# Fitting a two-helix minibinder to a Microbulbifer hydrolase

A tryptophan stands at one end of a largely greasy patch on our target, an alpha/beta fold hydrolase from an unclassified Microbulbifer (possibly one domain of it). Nearby run loops with backbone available for hydrogen bonding. Every structure and binding verdict here comes from computation, not experiment.

The target sequence: MIQEFFQARDGKKLSFRWLPCDESDLVLVCMHGSTFSSQWYLMFGRMVHRNGISVCLPDWRGHGKSEGVPGDLDYSDQLQDDLADLLKHLKKEGLRPLFLEGTARDHWLHLNICTYMAVKILQAFLR

The starting 63-residue binder: MDKEKAIKALKLIIKLLYEFEKFVVENGKKTGMTEEQIKELQKILKGMVEIAKFMIEVIKSES

Co-folded model of the target and the binder:
Amino acid sequence: MIQEFFQARDGKKLSFRWLPCDESDLVLVCMHGSTFSSQWYLMFGRMVHRNGISVCLPDWRGHGKSEGVPGDLDYSDQLQDDLADLLKHLKKEGLRPLFLEGTARDHWLHLNICTYMAVKILQAFLR
Amino acid sequence: MDKEKAIKALKLIIKLLYEFEKFVVENGKKTGMTEEQIKELQKILKGMVEIAKFMIEVIKSES
């Protein structure tokens, strides 16, 4: 598992853990909320990787190895923009990302954002 | 086609989410998880399954 970074549009360095599968251009981009143990999240990522899909496990801005301060957003859609910048980074590498995010019901805002972004990414993948 | 590749991948991911949920239910307490933590993780995994199923339906509707 490799620690990788990309630059968000505001210049902050954001991180993701990377499990490459050289035989496929498909990438599962998987995020989880704070209530989900990192051990279980990584274990699921390793299961997906063993089945021939590259896995990208990003850290939200201000969390993990990503720069910034937790909850310190400059504008309301900044997390959506961070995800878009990550996906652009992956697409530049010739990859085709599929995005899933798992969060508890009480983190409804993140679930709605991730569902919307998952659909947009899928639609771009089809084109 | 790209649609078939995406559907196949999403179906595999759904299968792995169910397998992971089963693993968590069977082994979670052995690793120190409480019953409440296991239930919380199950909710998260079930939510991810529903998103992946919705993505498959989006692909089919764009055909």

Each trial mutates the binder and is compared with the reference, the best design up to that point.

## Beside the target's loops

Binder L41 rests against target F36 and W40, while G47 has no steady partner. If the binder acquires L to M at position 41 and G to N at position 47, which way does binding move? Upward, the prediction says, and this becomes the reference. M41 keeps both aromatic neighbors, and N47 touches target L111 and hydrogen-bonds to the T103 backbone. That bond may explain the gain, though the mutations are not tested separately.

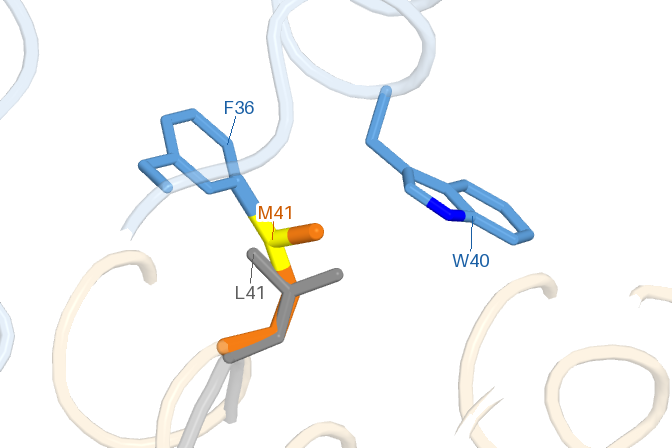
L to M at position 41 near target F36 and W40, with the old side chain gray, the new one orange and target residues blue. Only one of the repeated predictions is pictured each time, with dashes for its possible hydrogen bonds; a bond that most other predictions lack is treated as absent in the text.

Binder I44 lies against target F36, G102, T103 and A104. How would binding shift with I to E at position 44? It is predicted to strengthen, and the mutation joins the reference. E44 still touches target F36 and G102, and adds hydrogen bonds to Y41 and the G33 backbone. This pocket apparently offers polar partners that isoleucine cannot use.

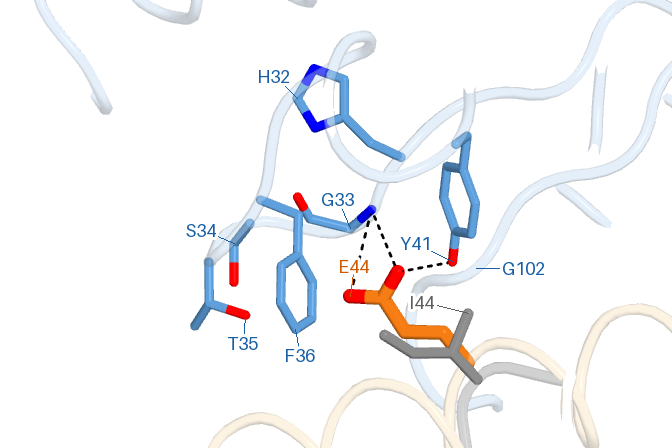
I to E at position 44, with target G33, F36, Y41 and G102.

## Around the target's aromatic helix

Binder F20 spans target Y41, M43, F44 and M47, and F23 touches M43. Is F to L at both positions 20 and 23 harmful or helpful? Very harmful, by prediction. L20 loses target Y41, and L23 has no lasting contact. The smaller side chains probably cover this hydrophobic surface less fully.

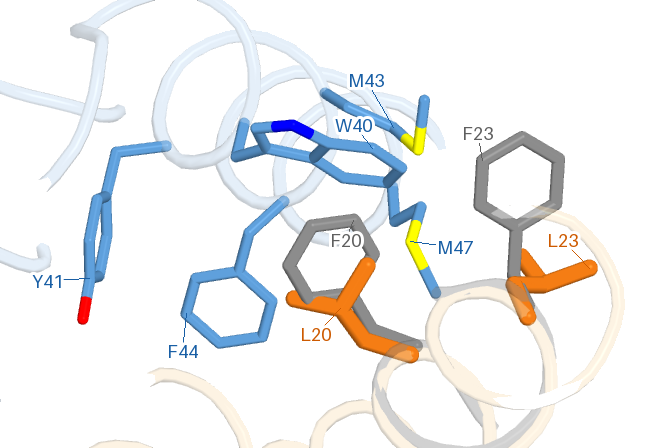
F to L at positions 20 and 23, with target Y41, M43, F44 and M47.

Binder M41 nestles among target F36, W40 and Y41. Suppose we make M to R at position 41: where does binding go? Down, most likely. R41 finds no steady partner, and binder E44 loses its bond to the target's G33 backbone. The aromatic cluster seems to prefer an uncharged, greasy neighbor.

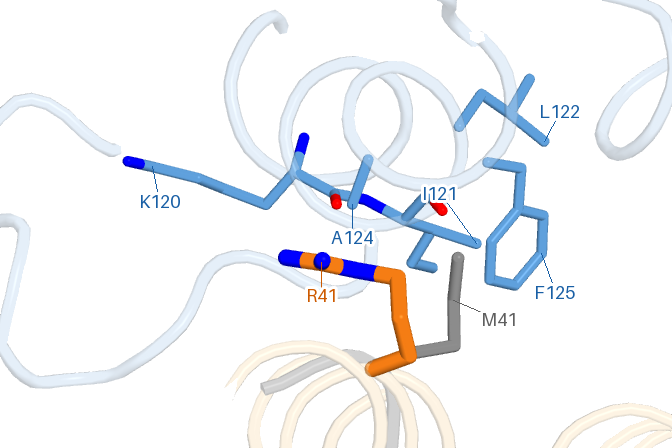
M to R at position 41, with the old binder laid onto the new pose and target K120, I121, L122, A124 and F125 drawn.

## Along the second binder helix

Binder K43 has no regular partner, while E62 hydrogen-bonds to target Q123 and forms a salt bridge with R127. What happens with K to R at position 43 and E to L at position 62? Predicted binding hardly shifts, so the reference stays. R43 remains unengaged, and L62 only grazes target L126. The lost polar links may be worth little at a helix end, where water can compete.

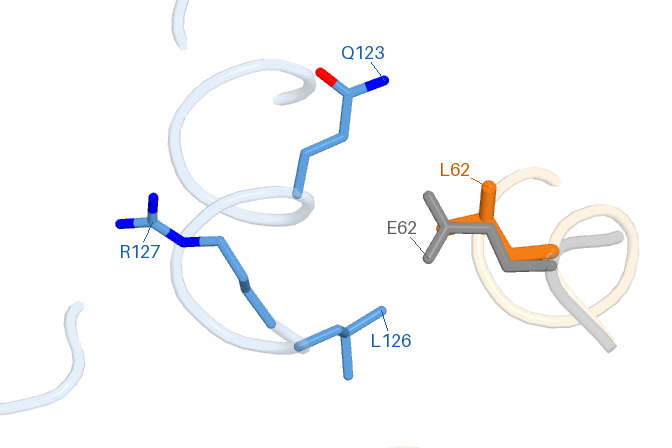
E to L at position 62, with target Q123, L126 and R127.

Binder E40 touches target F36, while E44 meets F36 and G102 and bonds to G33 and Y41. Do E to H at position 40 and E to L at position 44 harm or help? They do major harm to the modelled complex. H40 still meets target F36, but L44 retains only G102. Losing the hydrogen bonds is the likely cause, although the histidine may contribute.

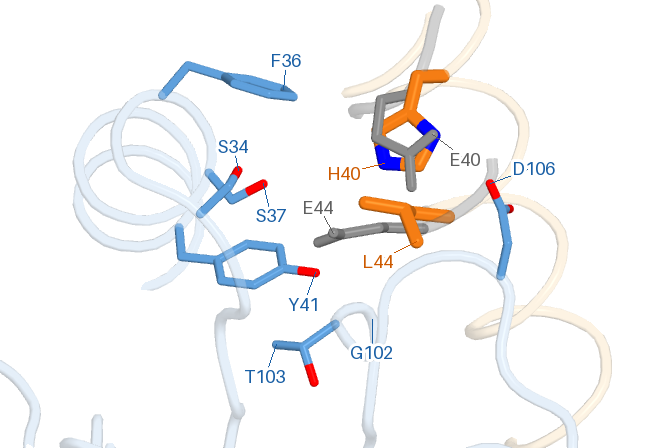
E to H at position 40 and E to L at position 44, with target F36, Y41 and G102.

## Along the first binder helix

Binder M1 leans on target L26 and R96, and E19 brushes M47. With M to L at position 1 and E to M at position 19, which way would binding move? Probably nowhere; the prediction stays flat and neither is kept. L1 makes no steady contact and M19 still only brushes target M47, suggesting that both positions are peripheral.

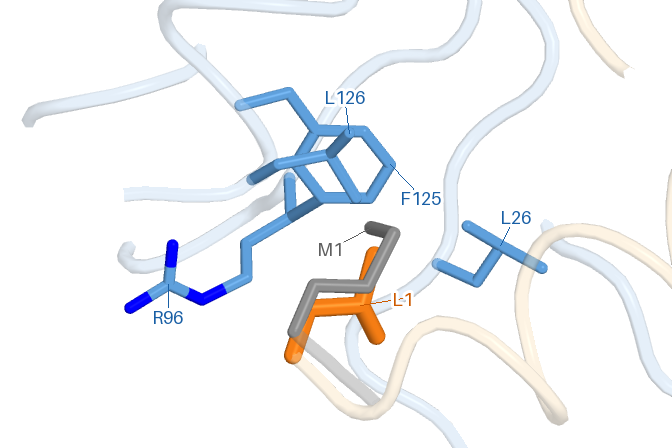
M to L at position 1, with target L26, R96, F125 and L126.

Binder L17 sits against target F44. How does binding respond to L to K at position 17? It is expected to weaken. K17 scarcely reaches that ring, and binder L10 and I13 lose hydrophobic contacts too. A charged side chain is probably a poor match for this oily surface.

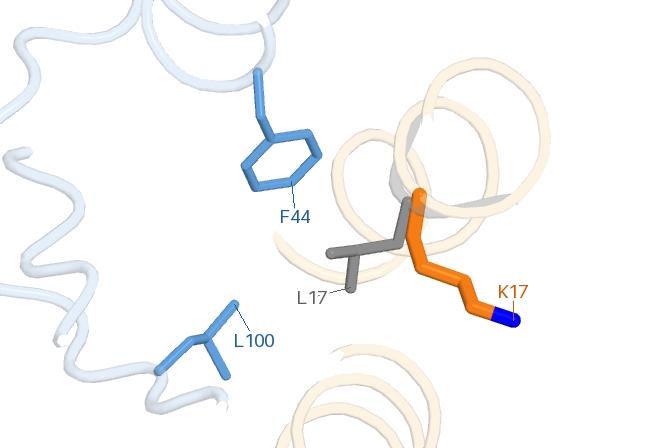
L to K at position 17, with target F44 and L100.

## Across both binder helices

Binder L12 touches target N51, and E40 touches F36. Are L to F at position 12 and E to T at position 40 harmful or helpful? Harmful, in the model. Both new residues keep the old partners, so the contacts do not explain the drop.

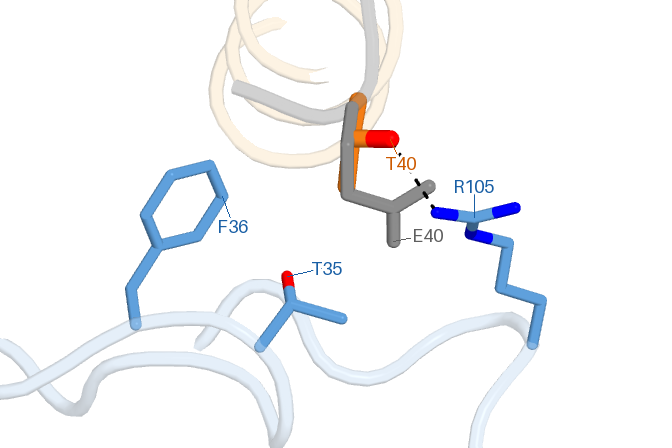
E to T at position 40, with target T35, F36 and R105.

Binder L16 meets target M47 and V48, next to F20 on Y41, M43, F44 and M47. If we exchange them, L to F at position 16 and F to L at position 20, where does binding head? Sharply downward, by prediction. The binder cannot be placed with confidence, so no new contacts can be read. The composition is unchanged, which suggests that the ring's location matters.

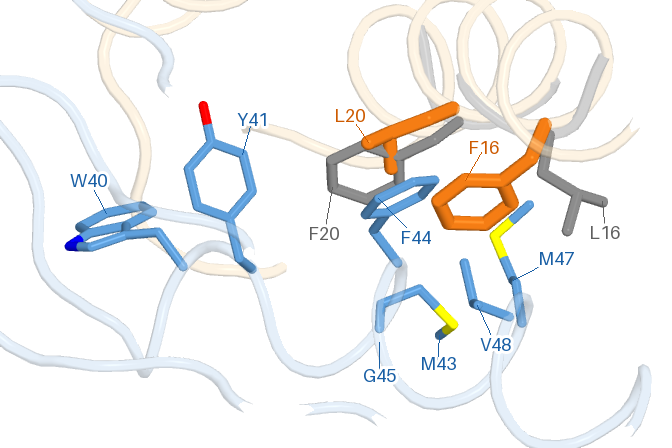
L to F at position 16 and F to L at position 20, with the variant laid onto the earlier pose beside target M43, F44, M47 and V48.

## The binder's N terminus and the target's strands

Binder M1 contacts target L26 and R96, while D2 has no stable partner. How would binding change with M to S at position 1 and D to P at position 2? It should strengthen, according to the model, and this is the new reference. S1 is unengaged, but P2 settles against target L126. Farther away, binder E40 and K43 gain contact with target A104. Proline suits the start of a helix and adds a nonpolar contact, though the credit belongs to the pair.

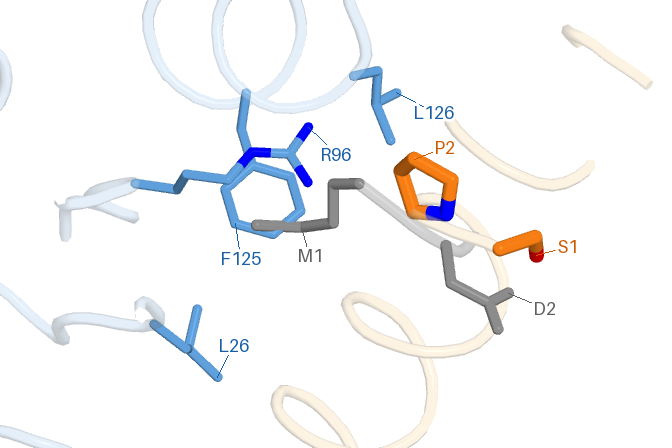
M to S at position 1 and D to P at position 2, with target L26, R96, F125 and L126.

Binder K3 skims target L126, and A52 sits against L100. Would K to V at position 3 and A to F at position 52 hurt or help? They are predicted to hurt. V3 makes firmer contact with target L126 and F52 switches to L28, while distant binder E40 loses its hydrogen bond to target T35. The bulky ring may be nudging the helix out of place.

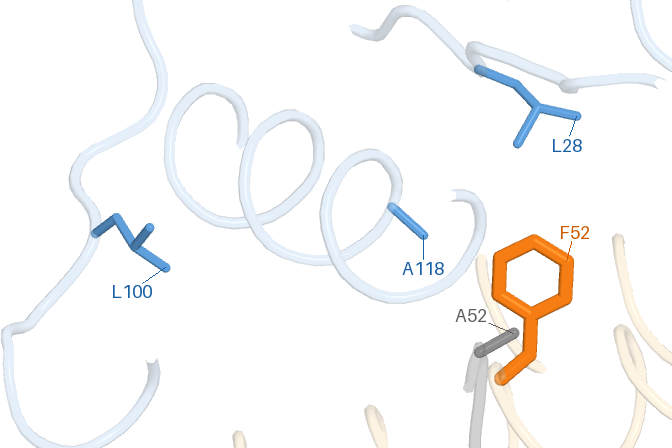
A to F at position 52, with target L28, L100 and A118.

## From the loop pocket to the strands

Binder E44 bonds to target G33 and Y41 and touches F36, G102, T103 and A104. Given E to N at position 44, which direction does binding take? Probably neither; it is computed to stay level, and E44 is retained. N44 touches target G102 and bonds to the A104 backbone, while binder N47 moves its bond from target T103 to G102. Hydrogen bonding, more than negative charge, seems to be what this pocket rewards.

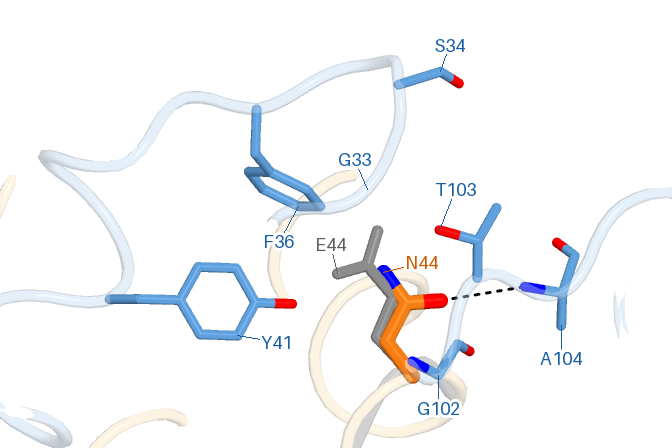
E to N at position 44, with target G33, Y41, G102 and A104.

Binder F23 touches target M43, and A52 touches L100. How would F to W at position 23 and A to F at position 52 shift binding? The model expects it to weaken. W23 keeps target M43, and F52 reaches L28 and F99, but binder I13, N47 and I51 each give up a contact. Crowding at position 52 would fit both trials with this ring, though neither isolates it.

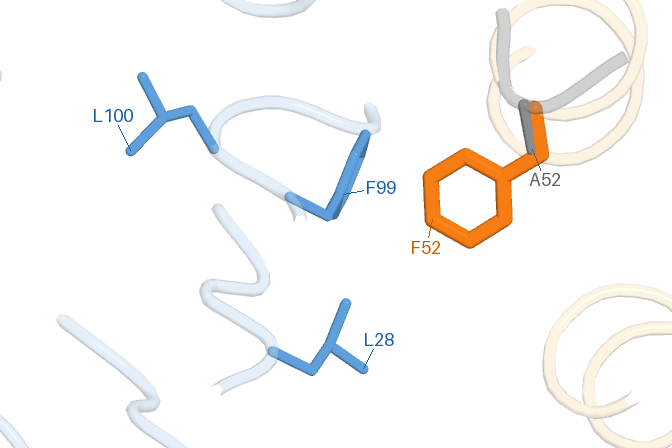
A to F at position 52, with target L28, F99 and L100.

## The rim of the interface

Binder E62 hydrogen-bonds to target Q123. Is E to D at position 62 harmful or helpful? Neither; it is predicted to be roughly neutral and is not kept. The shorter D62 holds no steady contact, again suggesting that this bond contributes little.

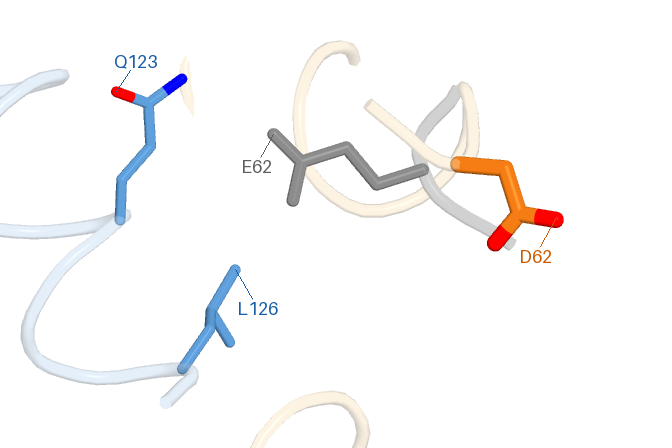
E to D at position 62, with target Q123 and L126.

Binder F23 rests on target M43, and M33 on W40. With F to L at position 23 and M to S at position 33, where would binding go? Most likely nowhere, so the reference stands. L23 touches target M43 and M47, while S33 just brushes W40, which binder Q37 now contacts. This tolerance points to position 20 as the likelier problem in the earlier double leucine trial.

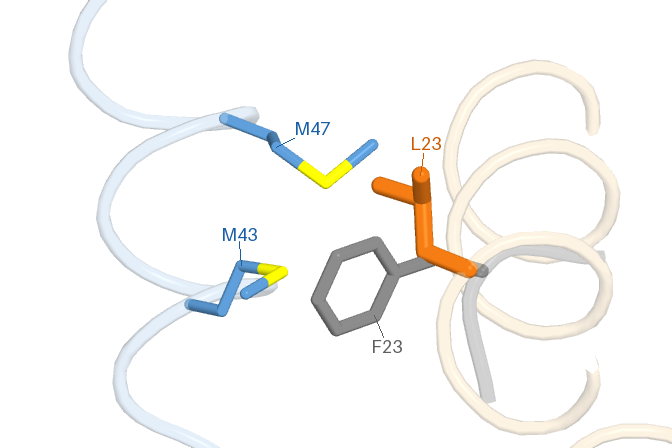
F to L at position 23, with target M43 and M47.

## What this target wants

The best design carries M to S at position 1, D to P at position 2, L to M at position 41, I to E at position 44 and G to N at position 47. It is predicted to bind far better than the start, with a confidently modelled interface.

Its sequence: SPKEKAIKALKLIIKLLYEFEKFVVENGKKTGMTEEQIKEMQKELKNMVEIAKFMIEVIKSES

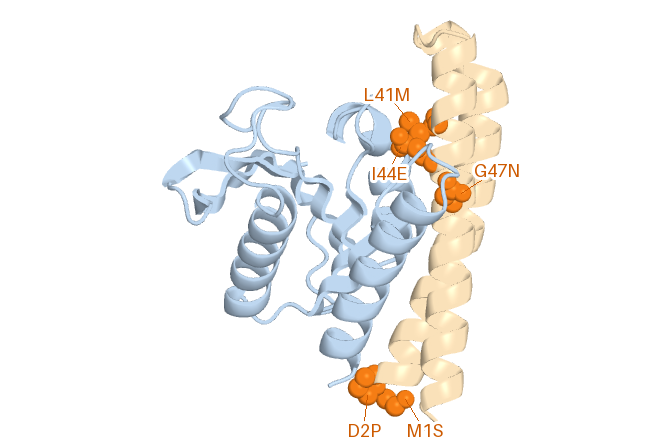
The final complex, with the target pale blue, the binder pale orange and side chains that differ from the start as orange spheres.

The predictions favor a hydrophobic face with a polar patch toward the target's loops. On the binder, that means phenylalanine at position 20 against target M43, F44 and M47, leucine at 17 against F44, and methionine at 41 among F36, W40 and Y41. Binder M48, I51, F54, M55, V58 and I59 extend that face, though no trial changes them.

Position 44 does best with a hydrogen-bonding side chain, glutamate or asparagine. Asparagine at 47 and a serine-proline start are also favored, each on evidence from paired mutations. Positions 19, 33, 43 and 62 appear forgiving.

The predictions argue against positive charge at 17 or 41 and a purely greasy residue at 44. More tentatively, since these changes never come alone, they discourage shrinking F20, replacing E40 or putting a large ring at 52.